# A nanobody against MazF

A proline in a surface loop of MazF, an mRNA interferase from Actinomycetes, lies among side chains from CDR1 and CDR2 of the starting nanobody. Nonpolar and acidic residues complete the site around it.

Target: MVNPRFGEVWNAPSGSVLPGGMLCLIVSSDDFNRIRRQYVIVEVVADQLSGDAIICDLGPIGVALTGAPFTVGSSWFAEAESPLAVLDKPIARRAADQIRAILGP

Starting nanobody: QVQLQESGGGLVQAGGSLRLSCVASGRIDSDNLMVWFRQAPGKERKFVAAIRNEKTMIAESVKGRFTISRDNAKNTVHLQMNSLKPEDTAVYYCHSLDLKTGESYWGKGTQVTVSS

Structure prediction before any mutation:
């Protein structure tokens, strides 16, 4: 049983709302993930596709689409073995901060 | 079709250095994400370092001791490991991911053992 954590980058499963082979970043906290067995994620792409998108630069990993978070259950990771990357803490925090900023007061 | 081969592992005393290499048998785009992972016995595989083009990321646990570099002409990625500690003992794996297609390849790993 894998244990996805905040700041980790994982493959999306085939047949998901994301294209096969695409990456996702876990942006929900470890406590939320453990307690709810749910994960808030954002898609990670190689390059920014439009100039107006809300995004977070992840260095070599790519660009997180922080303007479009969504929630998945633990079955999303049923076939996965390990994360493909783990972000530096400051970068992971920046992505989460962007998501917090799009929420209403 | 693309095969990754790690080399440079071995036995080294604490405080020593090793340089790992990962050579690809086929053409790998410089825009592929190249990642080093490590796995100690009975533990989960852990991220160590990543490089894509000229950008790098190093895991916090090895920052300041390990560096990653790429020689595109030779289709090779290196992991320079300095100031090695017994807790760095693991099998080190090289991984290549094409971010546009999702194609990925894993190497078979190279053992690094750091004695106290």
């Amino acid at each position: 049983m894998v244990n996805p954590r905040f700041g980790e980058v994982w493959n999306a499963p085939s047949g998901s709302v994301l294209p096969g082979g695409m990456l996702c970043l876990i942006v929900s906290s470890d406590d939320f993930n453990r307690i709810r067995r749910q994960y808030v994620i954002v898609e990670v792409v190689a390059d920014q596709l439009s100039g107006d998108a809300i995004i977070c630069d992840l260095g070599p990993i790519g660009v997180a689409l922080t303007g479009a978070p969504f929630t998945v259950g633990s079955s999303w990771f049923a076939e996965a073995e390990s994360p493909l990357a783990v972000l530096d803490k400051p970068i992971a925090r920046r992505a989460a901060d962007q998501i917090r900023a799009i929420l209403g007061p | 079709q693309v095969q990754l081969q790690e080399s440079g592992g071995g036995l080294v005393q604490a405080g020593g250095s090793l340089r790992l290499s990962c050579v690809a048998s086929g053409r790998i785009d410089s825009d592929n994400l190249m990642v080093w992972f490590r796995q100690a016995p009975g533990k989960e595989r852990k991220f160590v370092a990543a490089i894509r083009n000229e950008k790098t990321m190093i895991a916090e646990s090895v920052k300041g001791r390990f560096t990653i570099s790429r020689d595109n002409a030779k289709n090779t990625v290196h992991l320079q490991m300095n100031s090695l500690k017994p807790e760095d003992t693991a099998v080190y794996y090289c991984h290549s991911l094409d971010l546009k297609t999702g194609e990925s390849y894993w190497g078979k790993g190279t053992q690094v053992t750091v004695s106290s």

Nothing here is measured: the structures are modelled, and each substitution's effect is inferred from how a structure predictor rates the interface. Numbering runs sequentially along each chain rather than by an antibody scheme. Substitutions are always in the nanobody, and each round is compared with the reference, the best design so far.

## The proline and its surroundings

Round 1 combines L33V and R52W. L33, in CDR1, rests on MazF P60 and I61. R52, in CDR2, lies against the target's P60, hydrogen-bonds to its A46 backbone and forms a salt bridge with its D47. The pair is predicted to be highly unfavorable for binding. No reliable pose emerges, perhaps because valine has less reach and tryptophan cannot pair with an acid.

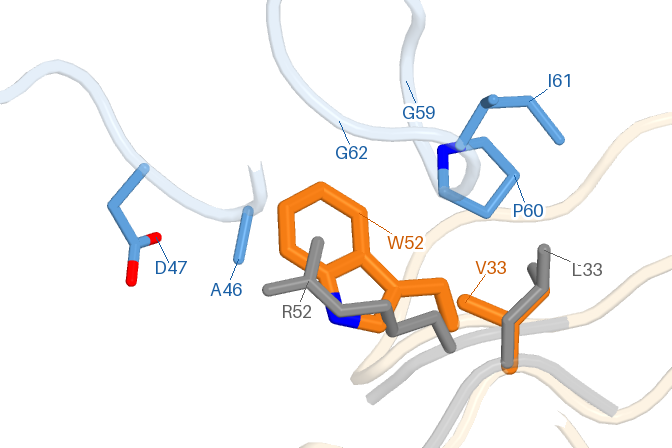
R52W and L33V laid onto the earlier pose near MazF A46, D47, P60 and I61, with old side chains gray, new ones orange and target residues blue. Each close-up shows one of several predicted models, with close polar atoms joined by dashes; the text goes by what most predictions agree on, which may be fewer bonds.

Round 2 pairs R52S with L97Y, replacing a CDR3 leucine that contacts MazF L23. The modelled interface is far worse than that of the reference. Placement is again uncertain; serine lacks arginine's length and charge, and tyrosine may also crowd the target.

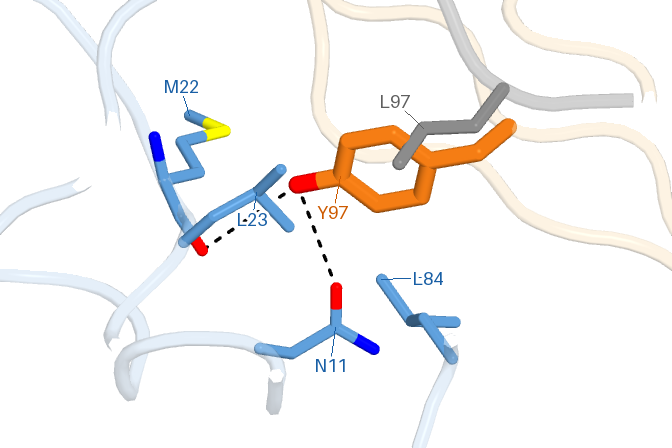
L97Y near MazF N11, M22, L23 and L84.

## The flanks of the site

Round 3 makes K55R and G102R. K55, in CDR2, pairs with MazF D57 and lies over G59 and P60, while G102, in CDR3, has no lasting contact. Predicted affinity turns out higher, and both substitutions enter the reference. R55 keeps the lysine's partners. R102 covers the target from G20 to L23 and hydrogen-bonds to N11 and the G20 and G21 backbones. This added surface plausibly explains the gain, although the nanobody's L99 loses MazF L23.

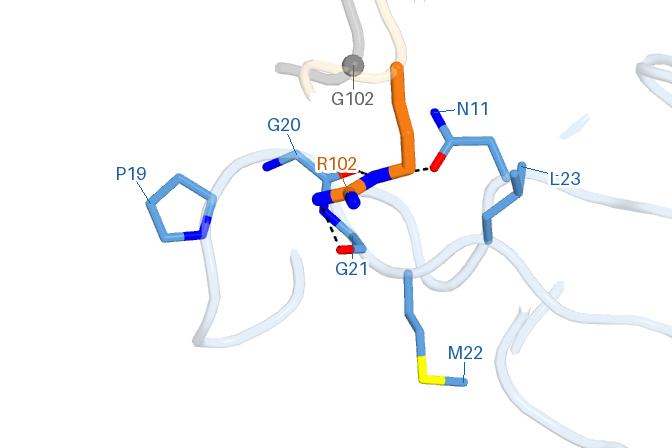
G102R beside MazF N11 and P19 through L23.

Round 4 tries R102K with L99F, whose CDR3 leucine touches MazF A46. The complex is expected to form about as readily. F99 contacts the target's L23, V45 and A46, but K102 only grazes its P19 and G21, and the nanobody's K100 leaves A46. Gains and losses may cancel.

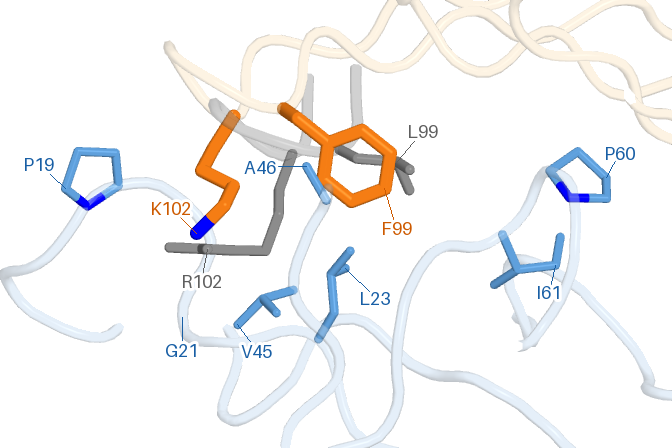
R102K and L99F near MazF P19, G21, L23, V45 and A46.

Round 5 combines R55K, at the salt bridge to MazF D57, with K100R, at a CDR3 contact with MazF A46. The pair is computed to be roughly neutral for binding. K55 retains the target's G59 and P60 without the bridge, and R100 scarcely reaches A46. This suggests that round 3 owes more to position 102 than to 55.

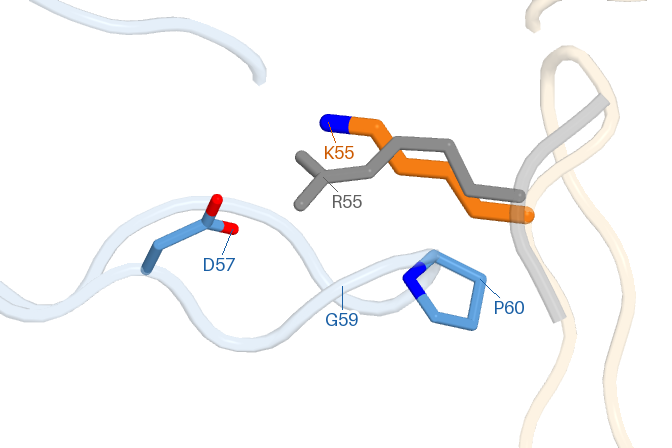
R55K beside MazF D57, G59 and P60.

Round 6 makes R52I and R55L, replacing the partners of MazF D47 and D57. The predicted interface falls far below that of the reference. No dependable pose remains. Since the bridge at 55 appears dispensable, losing the polar contacts at 52 is the likelier cause.

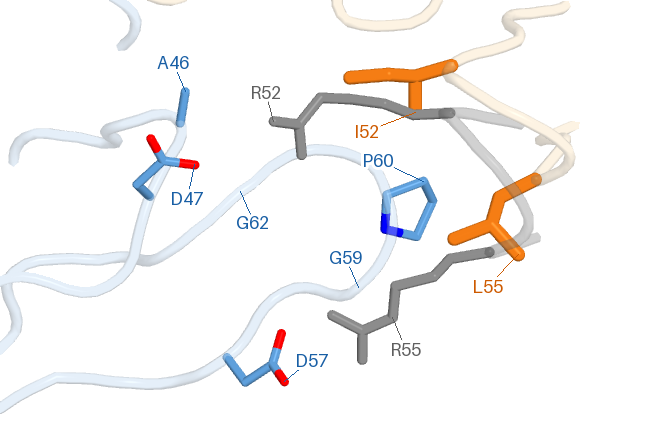
R52I and R55L near MazF A46, D47, D57 and P60.

Round 7 joins D98N, at a CDR3 position without stable contact, to R102K, at the arginine spanning MazF G20 to L23. Predicted affinity is essentially unchanged. N98 stays unengaged, and K102 lies on the target's M22 and L23. The arginine's hydrogen bonds therefore seem to matter less than having a side chain there.

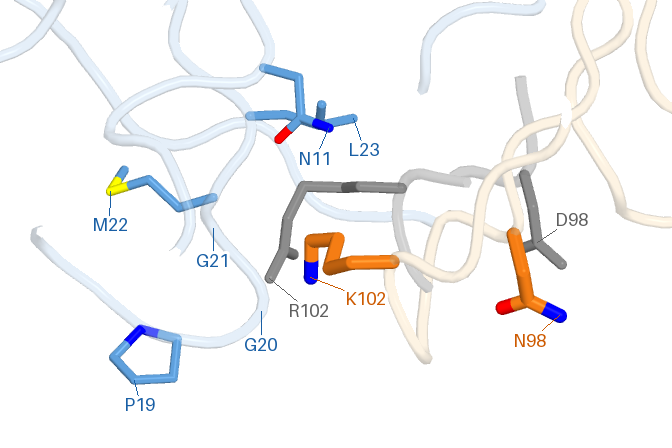
R102K and D98N with MazF N11 and P19 through L23.

Round 8 introduces K100Y and S104Q in CDR3. K100 rests on MazF A46, and S104 has no regular partner. The modelled complex forms more readily, and both substitutions are kept. Y100 holds the target's A46 and adds a hydrogen bond to D47, while Q104 brushes N11. The nanobody's L33 gains MazF L84, though R102 loses its G20 hydrogen bond and G21 contact. A ring tipped with a hydroxyl plausibly suits an alanine beside an acid, but neither substitution is tested alone.

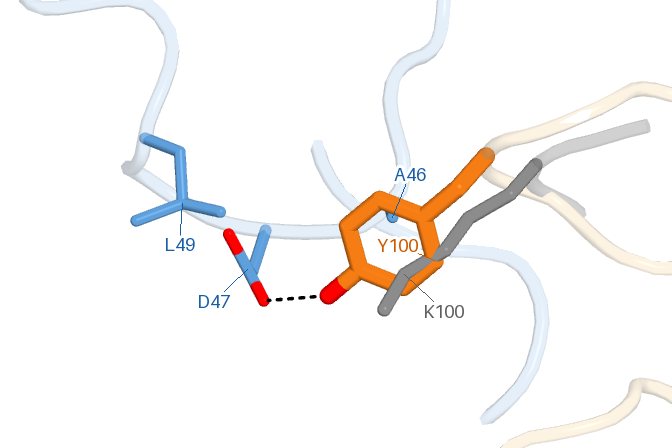
K100Y beside MazF A46, D47 and L49.

## The nonpolar center and its rim

Round 9 makes L33R and L99T. The leucines cover MazF P60, I61 and L84, and MazF A46, respectively. Together the substitutions are predicted to be strongly unfavorable. No convincing pose is found, possibly because a charge enters a nonpolar patch while its neighbor shrinks.

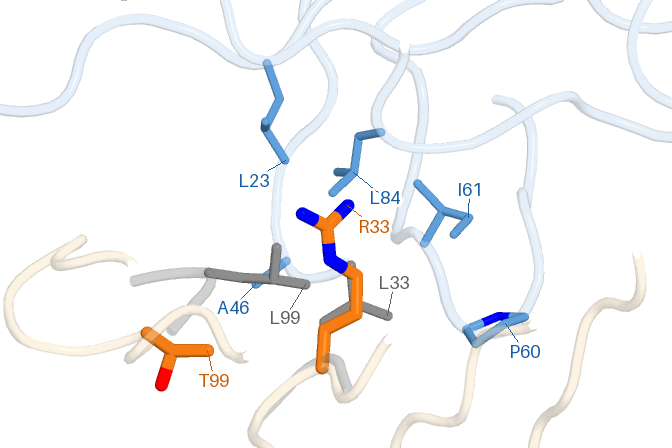
L33R and L99T laid onto the earlier pose near MazF A46, P60, I61 and L84.

Round 10 combines R52K and R102K. R52 contacts the MazF A46 backbone and P60, and R102 touches MazF G20, M22 and L23. The computed interface is much poorer than that of the reference, and the pose is unresolved. Because K102 is tolerated in earlier rounds, suspicion falls on 52, where arginine's reach and flat hydrogen-bonding head may matter beyond its charge.

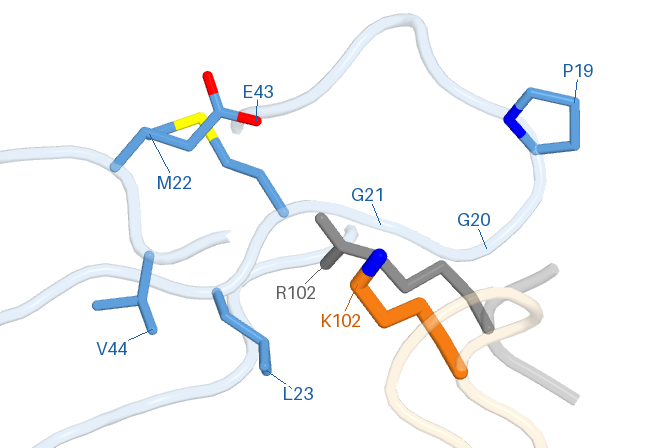
R102K near MazF P19 through L23, E43 and V44.

Round 11 pairs R55N, at the bridge to MazF D57, with L97G, at the leucine now touching MazF L23 and L84. Predicted affinity turns out far lower. N55 keeps the target's G59 and P60 but not the bridge, and G97 makes no lasting contact. The lost nonpolar packing is probably the greater cost.

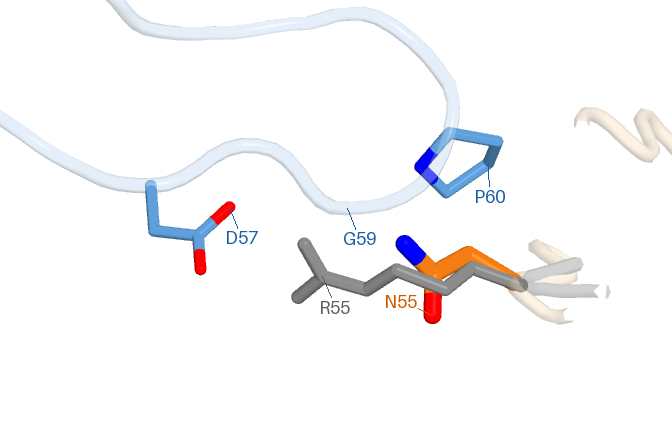
R55N beside MazF D57, G59 and P60.

Round 12 makes I58Y, where CDR2 skims MazF D88, and L99T, over MazF A46. The complex is expected to form far less readily. Y58 remains marginal and T99 disengages, although R102 gains the target's G21 and a hydrogen bond to its V44 backbone. Threonine may be too short and polar for position 99.

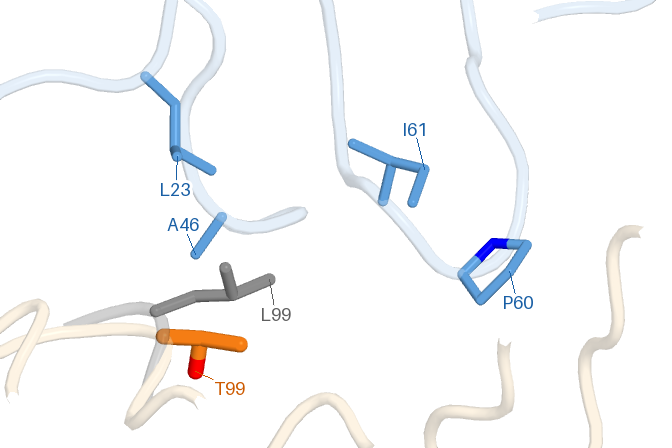
L99T near MazF L23, A46, P60 and I61.

Round 13 combines R55K and L99R, at the contacts with MazF D57 and A46. The pair is computed to be very unfavorable. K55 gives up the bridge, while R99 touches the target's L23 and A46 and hydrogen-bonds to its V44 and I61 backbones. Elsewhere, the nanobody's E44 pairs with MazF R5 and R52 settles against A46, but L33 loses the target's L84 and R102 its G20. As R55K is tolerated in round 5, the likely penalty is burying a charge at 99.

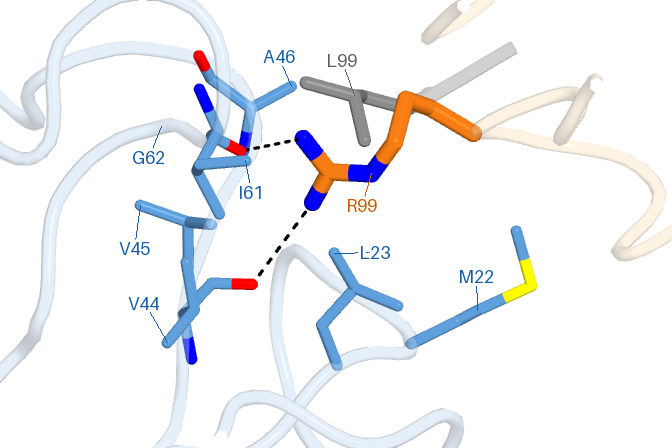
L99R among MazF L23, V44, A46 and I61.

Round 14 tries L33A, over MazF P60, I61 and L84, and R102L, over MazF G20, M22 and L23. The modelled interface is worse than that of the reference. A33 barely reaches the proline, whereas L102 still covers the target from G21 to L23. Both the smaller side chain and the lost charge could contribute.

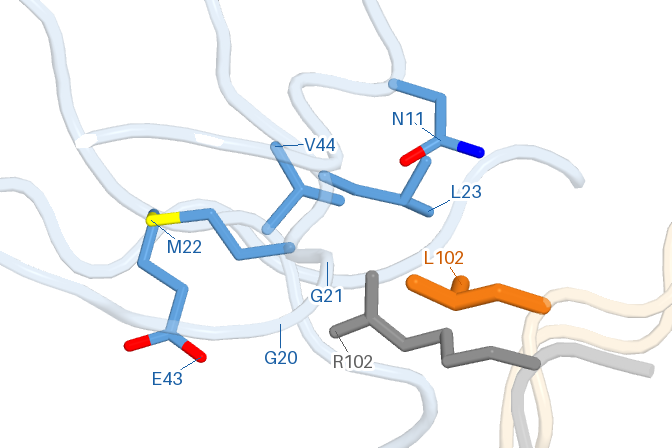
R102L near MazF G20 through L23 and E43.

Round 15 pairs R102L with M57L, whose CDR2 methionine lies on MazF P60, I61 and L87. Predicted affinity turns out lower. L57 keeps those partners and L102 spans the target's G20 to L23, but the nanobody's L33 and L97 both lose MazF L84. R102L is common to this round and the previous one, hinting that leucine suits 102 less well than a long basic residue.

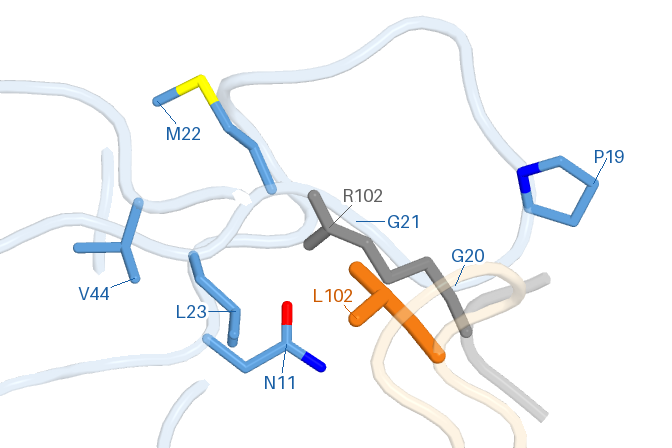
R102L beside MazF N11 and P19 through L23.

Round 16 combines M57L, on the same patch, with I51L, at a CDR2 residue that only grazes MazF P60. The complex is predicted to form more readily, and both substitutions are retained. Each leucine keeps its predecessor's partners, so the contacts do not explain the gain.

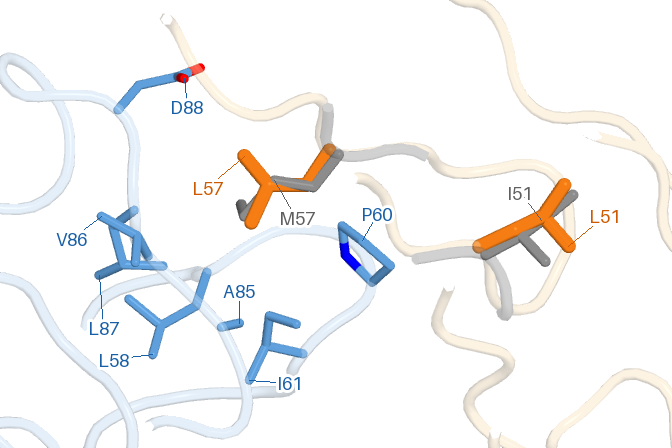
M57L and I51L near MazF P60, I61 and L87.

## The assembled interface

The best design is that of round 16, carrying I51L, K55R, M57L, K100Y, G102R and S104Q. It is predicted to bind far better than the start, in a confidently modelled pose.

Final nanobody: QVQLQESGGGLVQAGGSLRLSCVASGRIDSDNLMVWFRQAPGKERKFVAALRNERTLIAESVKGRFTISRDNAKNTVHLQMNSLKPEDTAVYYCHSLDLYTREQYWGKGTQVTVSS

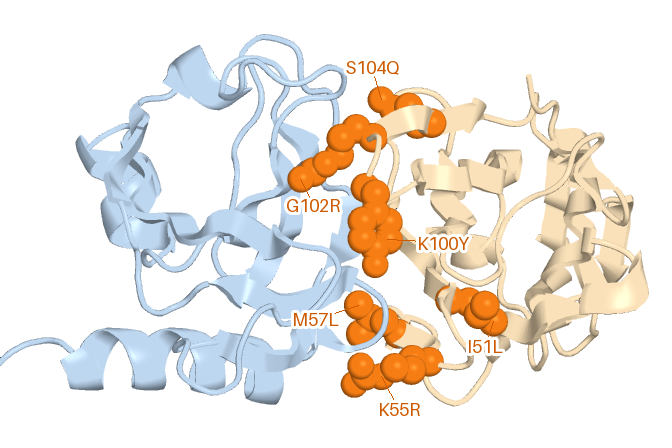
The final complex, with MazF pale blue, the nanobody pale orange and side chains that differ from the start as orange spheres.

The predictions favor a nonpolar center, with leucines at nanobody positions 33, 57, 97 and 99 covering MazF L23, A46, P60, I61, L84 and L87. Phenylalanine also appears acceptable at 99. The untested framework residues F37 and F47 extend this surface along the target's L84 to V86.

Around that center, the predictions favor arginine at 52 and tyrosine at 100, both facing MazF A46 and D47. Arginine or lysine serves at 55, near the target's D57, and at 102, beside its G20 loop.

Since substitutions always come in pairs, individual assignments remain inferences. The patterns to avoid are replacing R52, even with lysine, shrinking or charging the leucines at 33 and 99, putting glycine or tyrosine at 97, and probably leucine at 102.